# Substitutions in a nanobody designed against RsmD

The starting design is a 122-residue nanobody modelled against the bacterial 16S rRNA (guanine(966)-N(2))-methyltransferase RsmD. The structures and binding effects described here all come from computation, and none has been measured.

Target sequence: MKKMRLTGGVARGRPIKTPKGKTTRPLLSRIRKSLFDVIGDEIQRSHFLDLYSGSGAVGIEALSRAAERVIFVEKDMVSVHTIKENLAFCNFSSRSKIWQKDVLSFLPYLLEKERFDFVFIAPPYYQGLQDRTLDIIERKNIGKTRIIVQHSPREKVNLNRKEIKLFKQRRYGDTILSFLDGSYAQQAHNSPFPLSS

Starting nanobody sequence: QVQLVESGGGLVQAGGSLRLSCAASGSIFSIEGMGWYRQAPGKQRELVAVIIKDLPPLYADSVEGRSTISSDNAKNTVYLQLSSLKPEDTAVYYCNADISLDSSPLVVYNYWGQGTQVTVSS

Folding the sequences together gives this model.
């Protein structure tokens, strides 16, 4: 088996370890490259949130492509250890933080503490986790943020939303990446008062 | 390396009060968050109350107005005062903490206590 490798940026070609004893399905290098081709230069100096991080491959790719800061949220200790090792190997630890937490229980609090330019959502398939995660993001009204959701073409994900708008999809066999933007809804509501909610 | 030890559970009559405590021990550099969850028979574990660094305390709707979470940072201990107890509060109560193990905290680790039983009789 060929090792998963970073596809661009300062650490291009460096191998990425996957969590031992896990049957998780990492995002293939070809799909990850395509994701960052779509994001383009906007990744530079950005704050990136990698939810359900697994090996950390997506967040680490962002760091390699000059994201300023990446936060990883992953509840599984073996995966957390793998992310830590991958970050150290690439010398990215100083621009990173890893929270060993369940995403659904932690994300509401994290979004109160920090703002992000990008949020990547890649939970296990067929558990409704994409919708539940998007519900949290939409309720928090996080402003100018681009959201990327990895999901199966066989799983119904509610992408017709009021506060975040789908603007692109890419399909790669059994994987869809859906791109949503929160900036349009906020631009239409110029309120002179702080919102209570 | 890190241990969370709950205490203060037991049998209480409806309308009574209870004070739970949870002490964190071991190789701890800092605590980023600490609080309480509970699990009733046949139900999923749910948040009760949590203190997260730099945020106001958070309470579940089911205990809002009758619970107070507080901390003693010198002892790495969190307390939950729960009053006006109802039979529906019967559950195993678990301490949960987010802990940094060193001064350069790349990882914030999450730990669970073993739980303490609270039983509220009518």
């Amino acid at each position: 088996m060929k090792k998963m490798r970073l596809t661009g940026g300062v650490a291009r070609g460096r191998p990425i370890k996957t969590p031992k004893g896990k049957t998780t399905r990492p995002l293939l290098s070809r799909i990850r490259k395509s994701l960052f081709d779509v994001i383009g230069d906007e990744i530079q100096r950005s704050h990136f949130l990698d939810l359900y991080s697994g090996s950390g491959a997506v967040g680490i790719e962002a760091l390699s492509r000059a994201a300023e800061r990446v936060i990883f949220v992953e509840k599984d200790m073996v995966s957390v250890h793998t992310i830590k090792e991958n970050l150290a190997f690439c010398n990215f630890s100083s621009r990173s933080k890893i929270w060993q937490k369940d995403v659904l229980s932690f994300l509401p609090y994290l979004l109160e503490k920090e703002r992000f330019d990008f949020v990547f959502i890649a939970p296990p398939y067929y558990q409704g986790l994409q919708d539940r995660t998007l519900d949290i993001i939409e309720r928090k009204n996080i402003g100018k943020t681009r959201i990327i959701v990895q999901h199966s073409p066989r799983e119904k994900v509610n992408l017709n939303r009021k506060e975040i708008k789908l603007f692109k999809q890419r399909r790669y066999g059994d994987t869809i990446l859906s791109f949503l933007d929160g900036s349009y809804a906020q631009q239409a509501h110029n309120s002179p008062f702080p919102l209570s909610s | 390396q890190v241990q969370l030890v709950e205490s203060g559970g037991g049998l209480v009559q409806a309308g009574g009060s209870l004070r739970l405590s949870c002490a964190a021990s071991g190789s701890i550099f800092s605590i980023e968050g600490m609080g309480w969850y509970r699990q009733a028979p046949g139900k999923q574990r749910e948040l009760v109350a949590v203190i997260i660094k730099d945020l106001p305390p958070l309470y579940a709707d089911s205990v809002e107005g009758r619970s107070t979470i507080s901390s003693d940072n010198a002892k790495n201990t969190v307390y939950l005062q729960l009053s006006s107890l109802k039979p529906e509060d019967t559950a195993v109560y678990y301490c949960n903490a987010d802990i940094s193990l060193d001064s350069s905290p790349l990882v914030v680790y999450n730990y669970w206590g073993q739980g303490t039983q609270v039983t509220v009789s009518s």

Residues are numbered sequentially along each chain, without an antibody numbering scheme.

The binder's CDR3 runs alongside a target strand, with L106, V108 and N110 making backbone hydrogen bonds to target I98 and Q100. Binder V107 and Y109 reach a neighbouring helix at target V80 and M77. Binder D98 forms a salt bridge with target K101 and, like E32 in CDR1, touches target W99. In CDR2, I52 and L58 rest against the target's own Y109, while K53 and L55 meet target K113.

Each candidate is built from the best design so far, called the template, and compared with it. Substitutions always name binder residues and carry forward only when the candidate becomes the template.

## 1. What does Y109->H do in CDR3?

Result: Predicted affinity is lower, and the template stays. Histidine keeps the contact with target M77 and adds a hydrogen bond to target Q100. Tyrosine's larger, less polar ring probably suits methionine well enough to outweigh that bond.

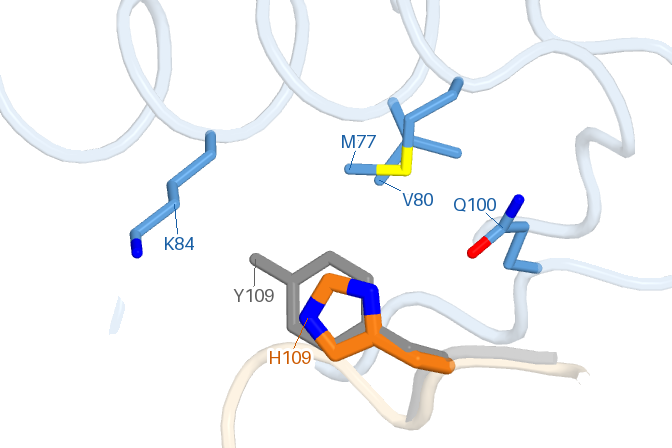
Y109->H near target M77, V80, K84 and Q100, with the old side chain gray, the new one orange and target residues blue. The close-ups each come from a single predicted structure, whose polar contacts are dashed; the description keeps to bonds found in a majority of the models.

## 2. How does L106->I fare?

Result: Predicted binding is about the same, so leucine remains. Isoleucine touches the same target residues, K84, L87, S93, S96 and I98, and keeps the backbone hydrogen bond to I98. The site appears indifferent to where the side chain branches.

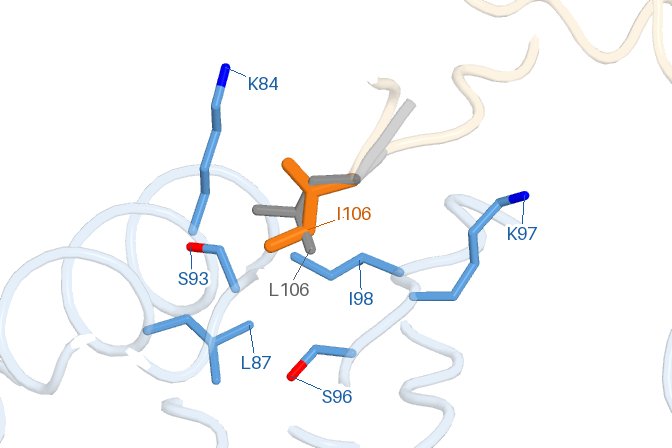
L106->I among target K84, L87, S93, S96, K97 and I98.

## 3. What follows from L106->F?

Result: The modelled interface is about as good as before, and the template is unchanged. Phenylalanine gives up leucine's packing and lies against target K97, while the backbone bond to target I98 survives. Binder P105 picks up target K84, but binder V107 and N110 lose their packing with target V80 and Q100, respectively. The backbone pairing may matter more here than the exact side-chain fit.

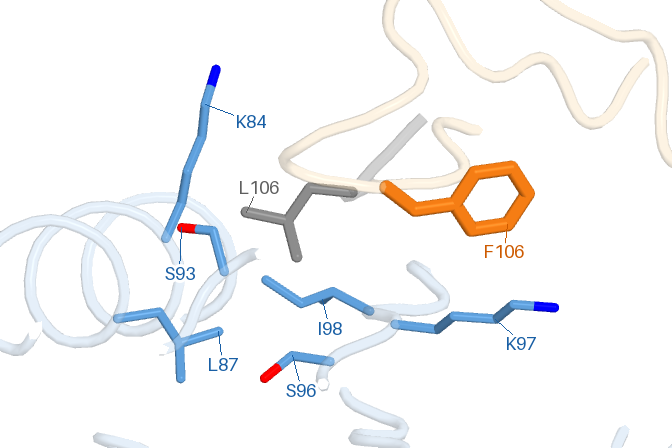
L106->F with target K84, L87, S93, S96, K97 and I98.

## 4. What is the effect of Y109->R in CDR3?

Result: This candidate is far less likely to bind, by the model, and is dropped. It cannot be placed reliably on the target, so its contacts are unknown. A flexible, charged side chain is plausibly a poor replacement for a ring against target M77, especially with the positive target K84 nearby.

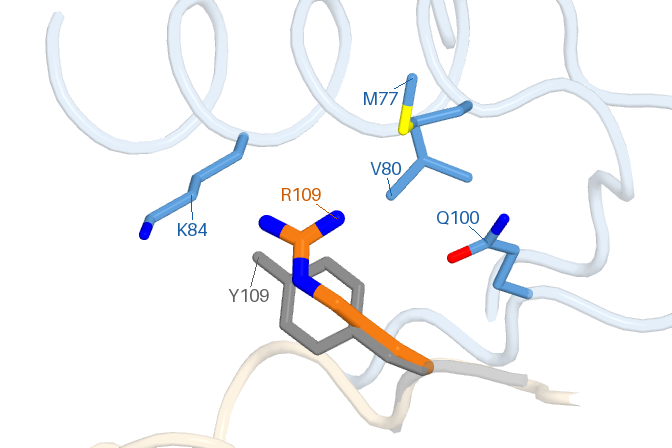
Y109->R near target M77, V80, K84 and Q100.

## 5. How does the model respond to D98->N?

Result: The substitution is predicted to impair binding severely, so aspartate stays. The model finds no trustworthy arrangement of the complex. Asparagine is nearly the same shape but uncharged, which points to the salt bridge with target K101 as the important loss.

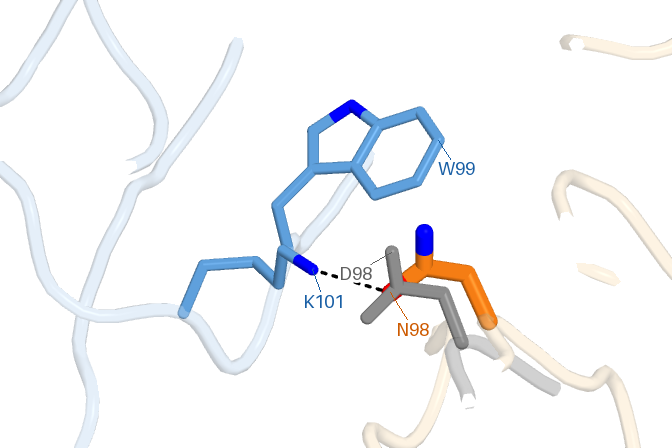
D98->N beside target W99 and K101.

## 6. What happens with V107->Y?

Result: Predicted affinity is much lower, and valine is retained. In the template it nestles against target V80 and I98, where helix meets strand. The candidate has no dependable placement, possibly because tyrosine is too bulky for that hydrophobic space.

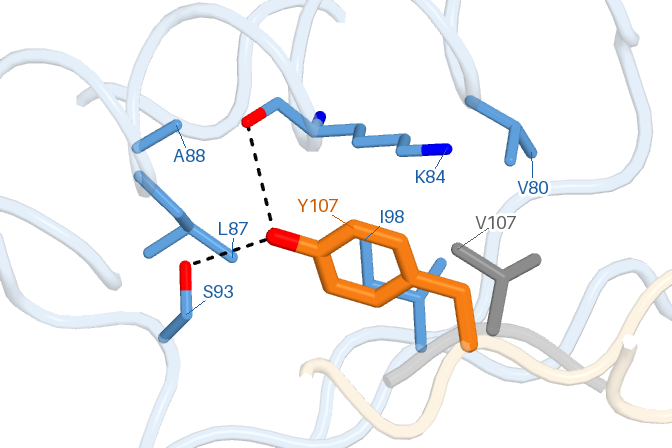
V107->Y with target V80, K84, L87, A88, S93 and I98.

## 7. What do Y109->V and N110->Y do together?

Result: The modelled interface deteriorates sharply, and neither is kept. The pair removes the ring next to target M77 and introduces a bulky one where asparagine lay against target Q100 and K101. The binding geometry is left uncertain, and either substitution, or both, could be responsible.

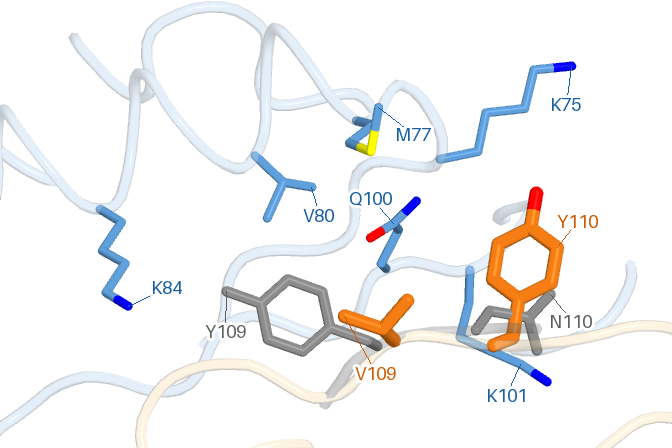
Y109->V and N110->Y near target K75, M77, V80, K84, Q100 and K101.

## 8. How do F29->Y and P105->G fare as a pair?

Result: Predicted affinity is higher, and this candidate becomes the template. Position 29 in CDR1 has no lasting target contact with either ring, and position 105 only grazes target K97 before and after. Binder L106 loses target K84 and L87, and binder V107 loses target V80, so the contacts do not explain the gain. Glycine might relax CDR3, but neither substitution can be credited separately.

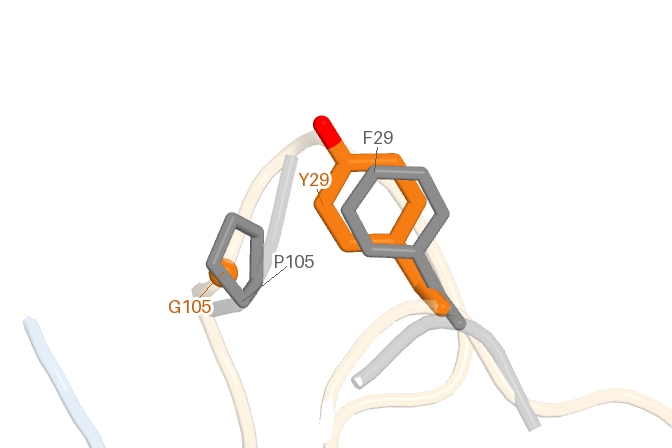
F29->Y and P105->G, with no target residue close enough to be drawn.

## 9. What comes of N110->D?

Result: Binding is predicted to stay roughly level, so asparagine remains. Aspartate preserves the backbone bond and packing with target Q100 and adds a salt bridge to target K101. Binder N96 also gains a hydrogen bond to that lysine, and binder D98 gains contact with target W99. Since D98 already pairs with K101, another negative charge may have little to offer.

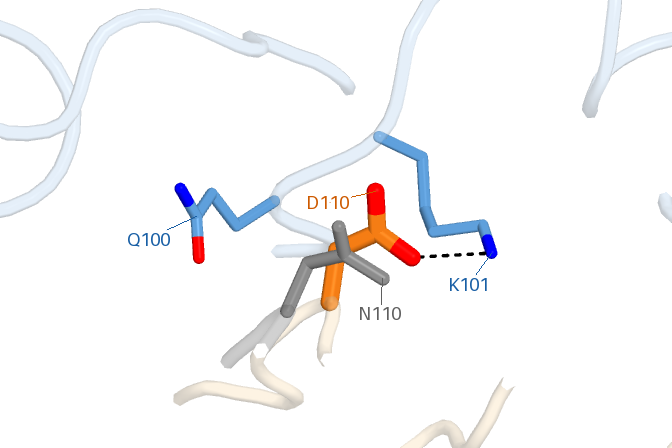
N110->D beside target Q100 and K101.

## 10. What does G105->R change?

Result: The candidate is more likely to bind, by the model, and takes over as the template. Arginine, like glycine, only brushes target K97. Binder D98 gains contact with target W99, but that also happened in the previous candidate without benefit, so the cause of the improvement is unclear.

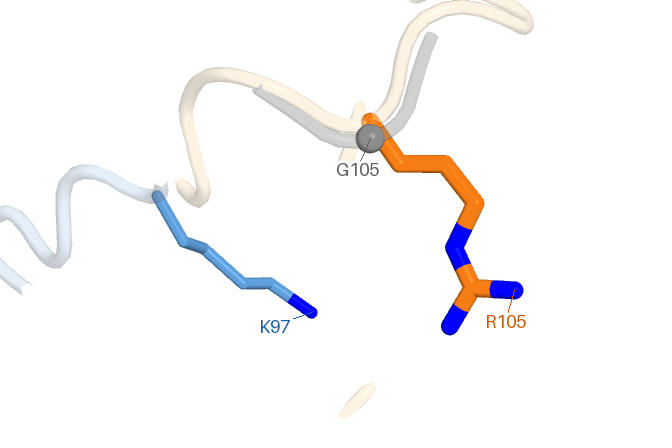
G105->R near target K97.

## 11. How does V108->Y affect the complex?

Result: It is predicted to impair binding, and valine stays. Tyrosine keeps the backbone bonds to target I98 and Q100 and the contact with target W99. It also reaches target K97, to which binder R105 gains a backbone hydrogen bond. These additions do not explain the decline, though compact, beta-branched valine may fit the paired strands better.

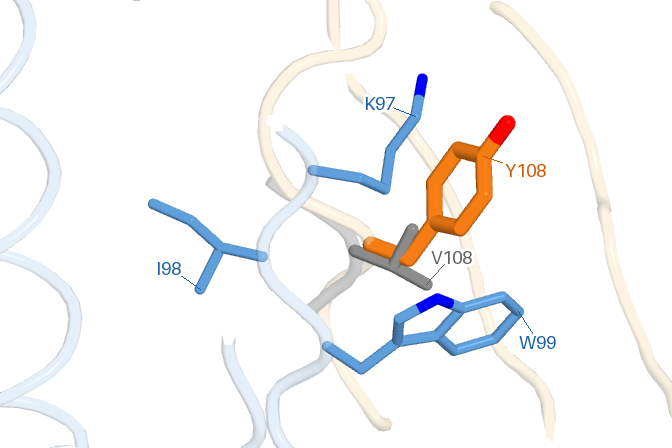
V108->Y alongside target K97, I98 and W99.

## 12. What does D98->N do in the current template?

Result: Predicted affinity drops steeply, and the candidate is set aside. As in candidate 5, the model cannot settle on a binding mode. The substitutions acquired since then apparently do not make up for losing the charge opposite target K101.

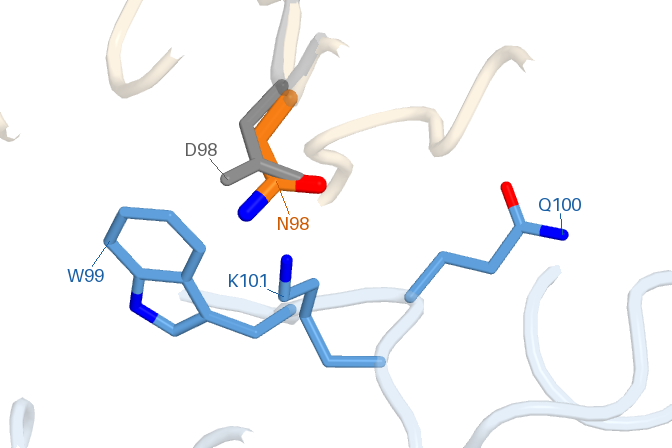
D98->N with target W99, Q100 and K101, the candidate laid onto the earlier design's pose.

## 13. What is the effect of L58->K in CDR2?

Result: The modelled interface improves, making this the new template. Lysine keeps leucine's contact with target Y109 and adds a salt bridge to target E112, while binder L55 also comes to rest against that tyrosine. Lysine seems well suited because its hydrocarbon stem can cover the ring while its charged tip reaches the glutamate.

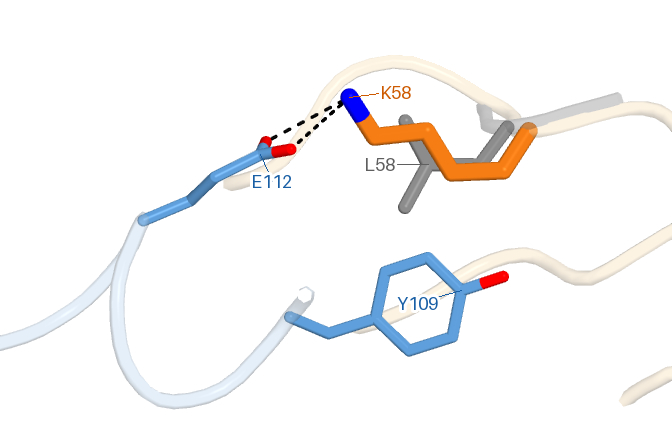
L58->K beside target Y109 and E112.

## 14. What follows from combining L55->G and N110->M?

Result: The pair is predicted to impair binding greatly and is discarded. Leucine lay against target Y109, E112 and K113, whereas glycine scarcely reaches K113. Methionine still touches target Q100 but loses the backbone bond to it and the contact with target K101. The binder shifts, parting its I52 from target Y109 and its K53 from target K113. Both loops lose contacts, so the blame cannot be assigned to one substitution.

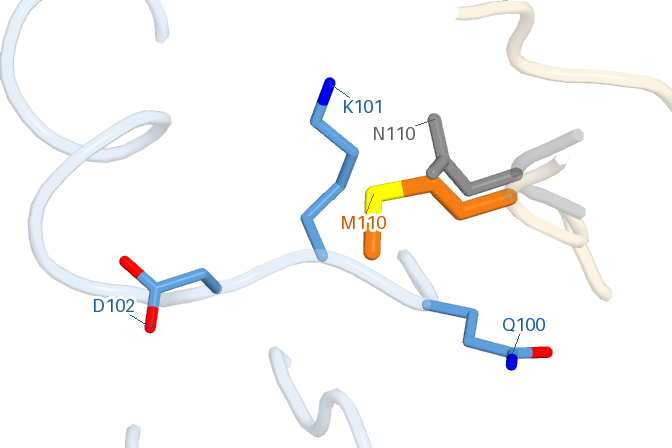
N110->M, one of the two substitutions, with target Q100, K101 and D102.

## 15. How does V108->L fare?

Result: Predicted affinity is far lower, so the template stands. Leucine keeps the backbone bonds to target I98 and Q100 and still touches target W99, but the binder changes position. Binder E32, I52 and K53 lose their hold on target W99, Y109 and K113, respectively. Instead, binder Y37 meets target Y109, and binder D98 and D102 form salt bridges with target K113 and K84. As with tyrosine, a side chain larger than valine seems to fit poorly here.

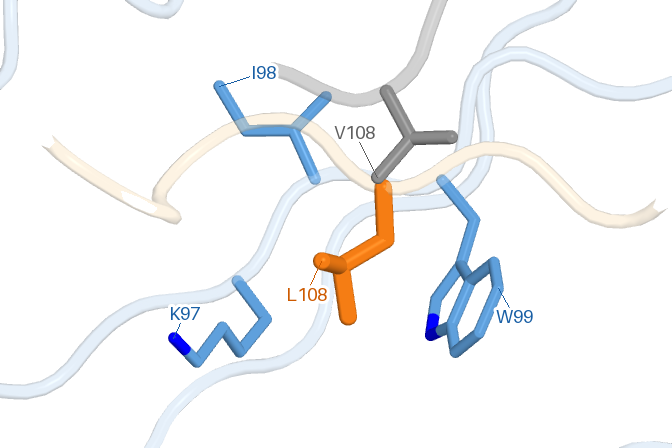
V108->L alongside target K97, I98 and W99.

## 16. What happens with N96->D?

Result: Predicted affinity is essentially unchanged, and asparagine is retained. A glancing contact with target K101 becomes a salt bridge, and binder V50 gains contact with target Y109. As with N110->D, extra negative charge around this lysine appears redundant.

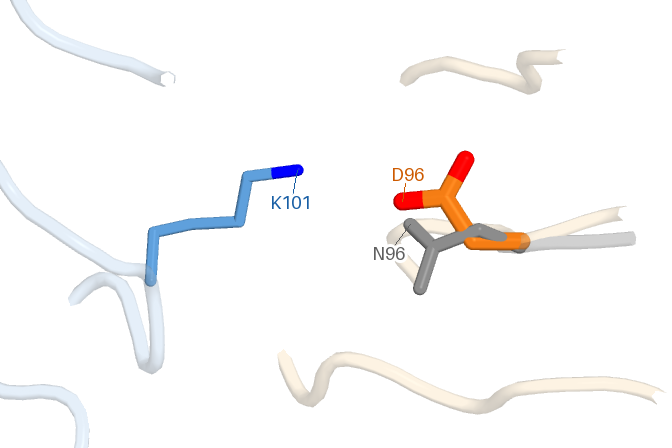
N96->D beside target K101.

## 17. What do D98->N and L106->A do together?

Result: The modelled interface deteriorates badly, and neither carries forward. Binder N98 trades the salt bridge with target K101 for a hydrogen bond and loses target W99. Alanine keeps the backbone bond to target I98 but sheds the packing with target S93, S96 and I98. Binder V50 and N96 gain contacts with target Y109 and K101, respectively. D98->N was very damaging alone in earlier templates and could account for the decline, leaving the cost of alanine unknown.

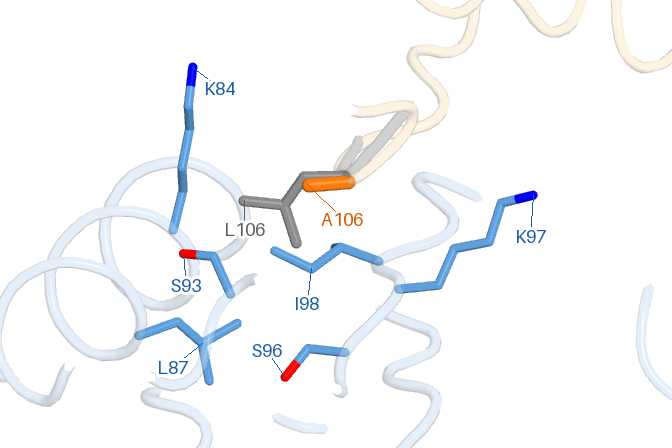
L106->A, one of the two substitutions, with target K84, L87, S93, S96, K97 and I98.

## The final design

The best design is candidate 13, which differs from the start by F29->Y, L58->K and P105->R. By the model, it is far more likely to bind than the starting design, and its interface is predicted with confidence.

Final nanobody sequence: QVQLVESGGGLVQAGGSLRLSCAASGSIYSIEGMGWYRQAPGKQRELVAVIIKDLPPKYADSVEGRSTISSDNAKNTVYLQLSSLKPEDTAVYYCNADISLDSSRLVVYNYWGQGTQVTVSS

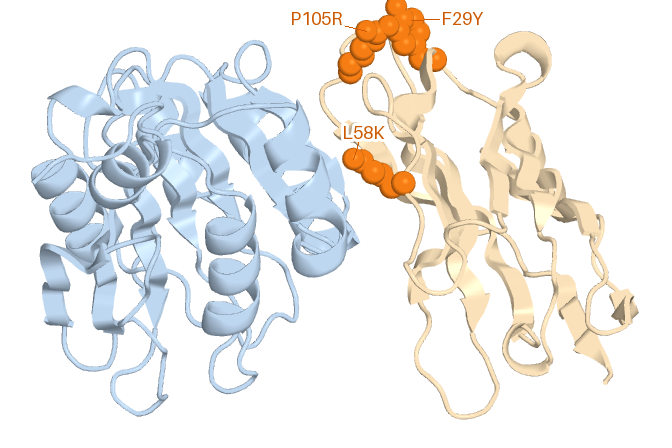
The whole final complex, with the target pale blue, the binder pale orange and the side chains that differ from the start as orange spheres.

## What this target wants from a binder

The predictions favor a CDR3 that pairs its backbone with target I98 and Q100 through binder positions 106, 108 and 110. They favor compact valines at binder 107 and 108, tyrosine at binder 109 against target M77, and aspartate at binder 98 opposite target K101. Binder 106 is more tolerant, accepting leucine, isoleucine or phenylalanine.

In CDR2, the model favors hydrophobic cover of target Y109 by binder I52 and L55, with lysine at 58 reaching target E112. It also prefers arginine to glycine at binder 105, for reasons the contacts do not reveal.

The predictions argue against neutralizing binder D98, enlarging V107 or V108, and replacing binder Y109 with histidine or arginine. Further acidic residues around target K101 bring no predicted gain.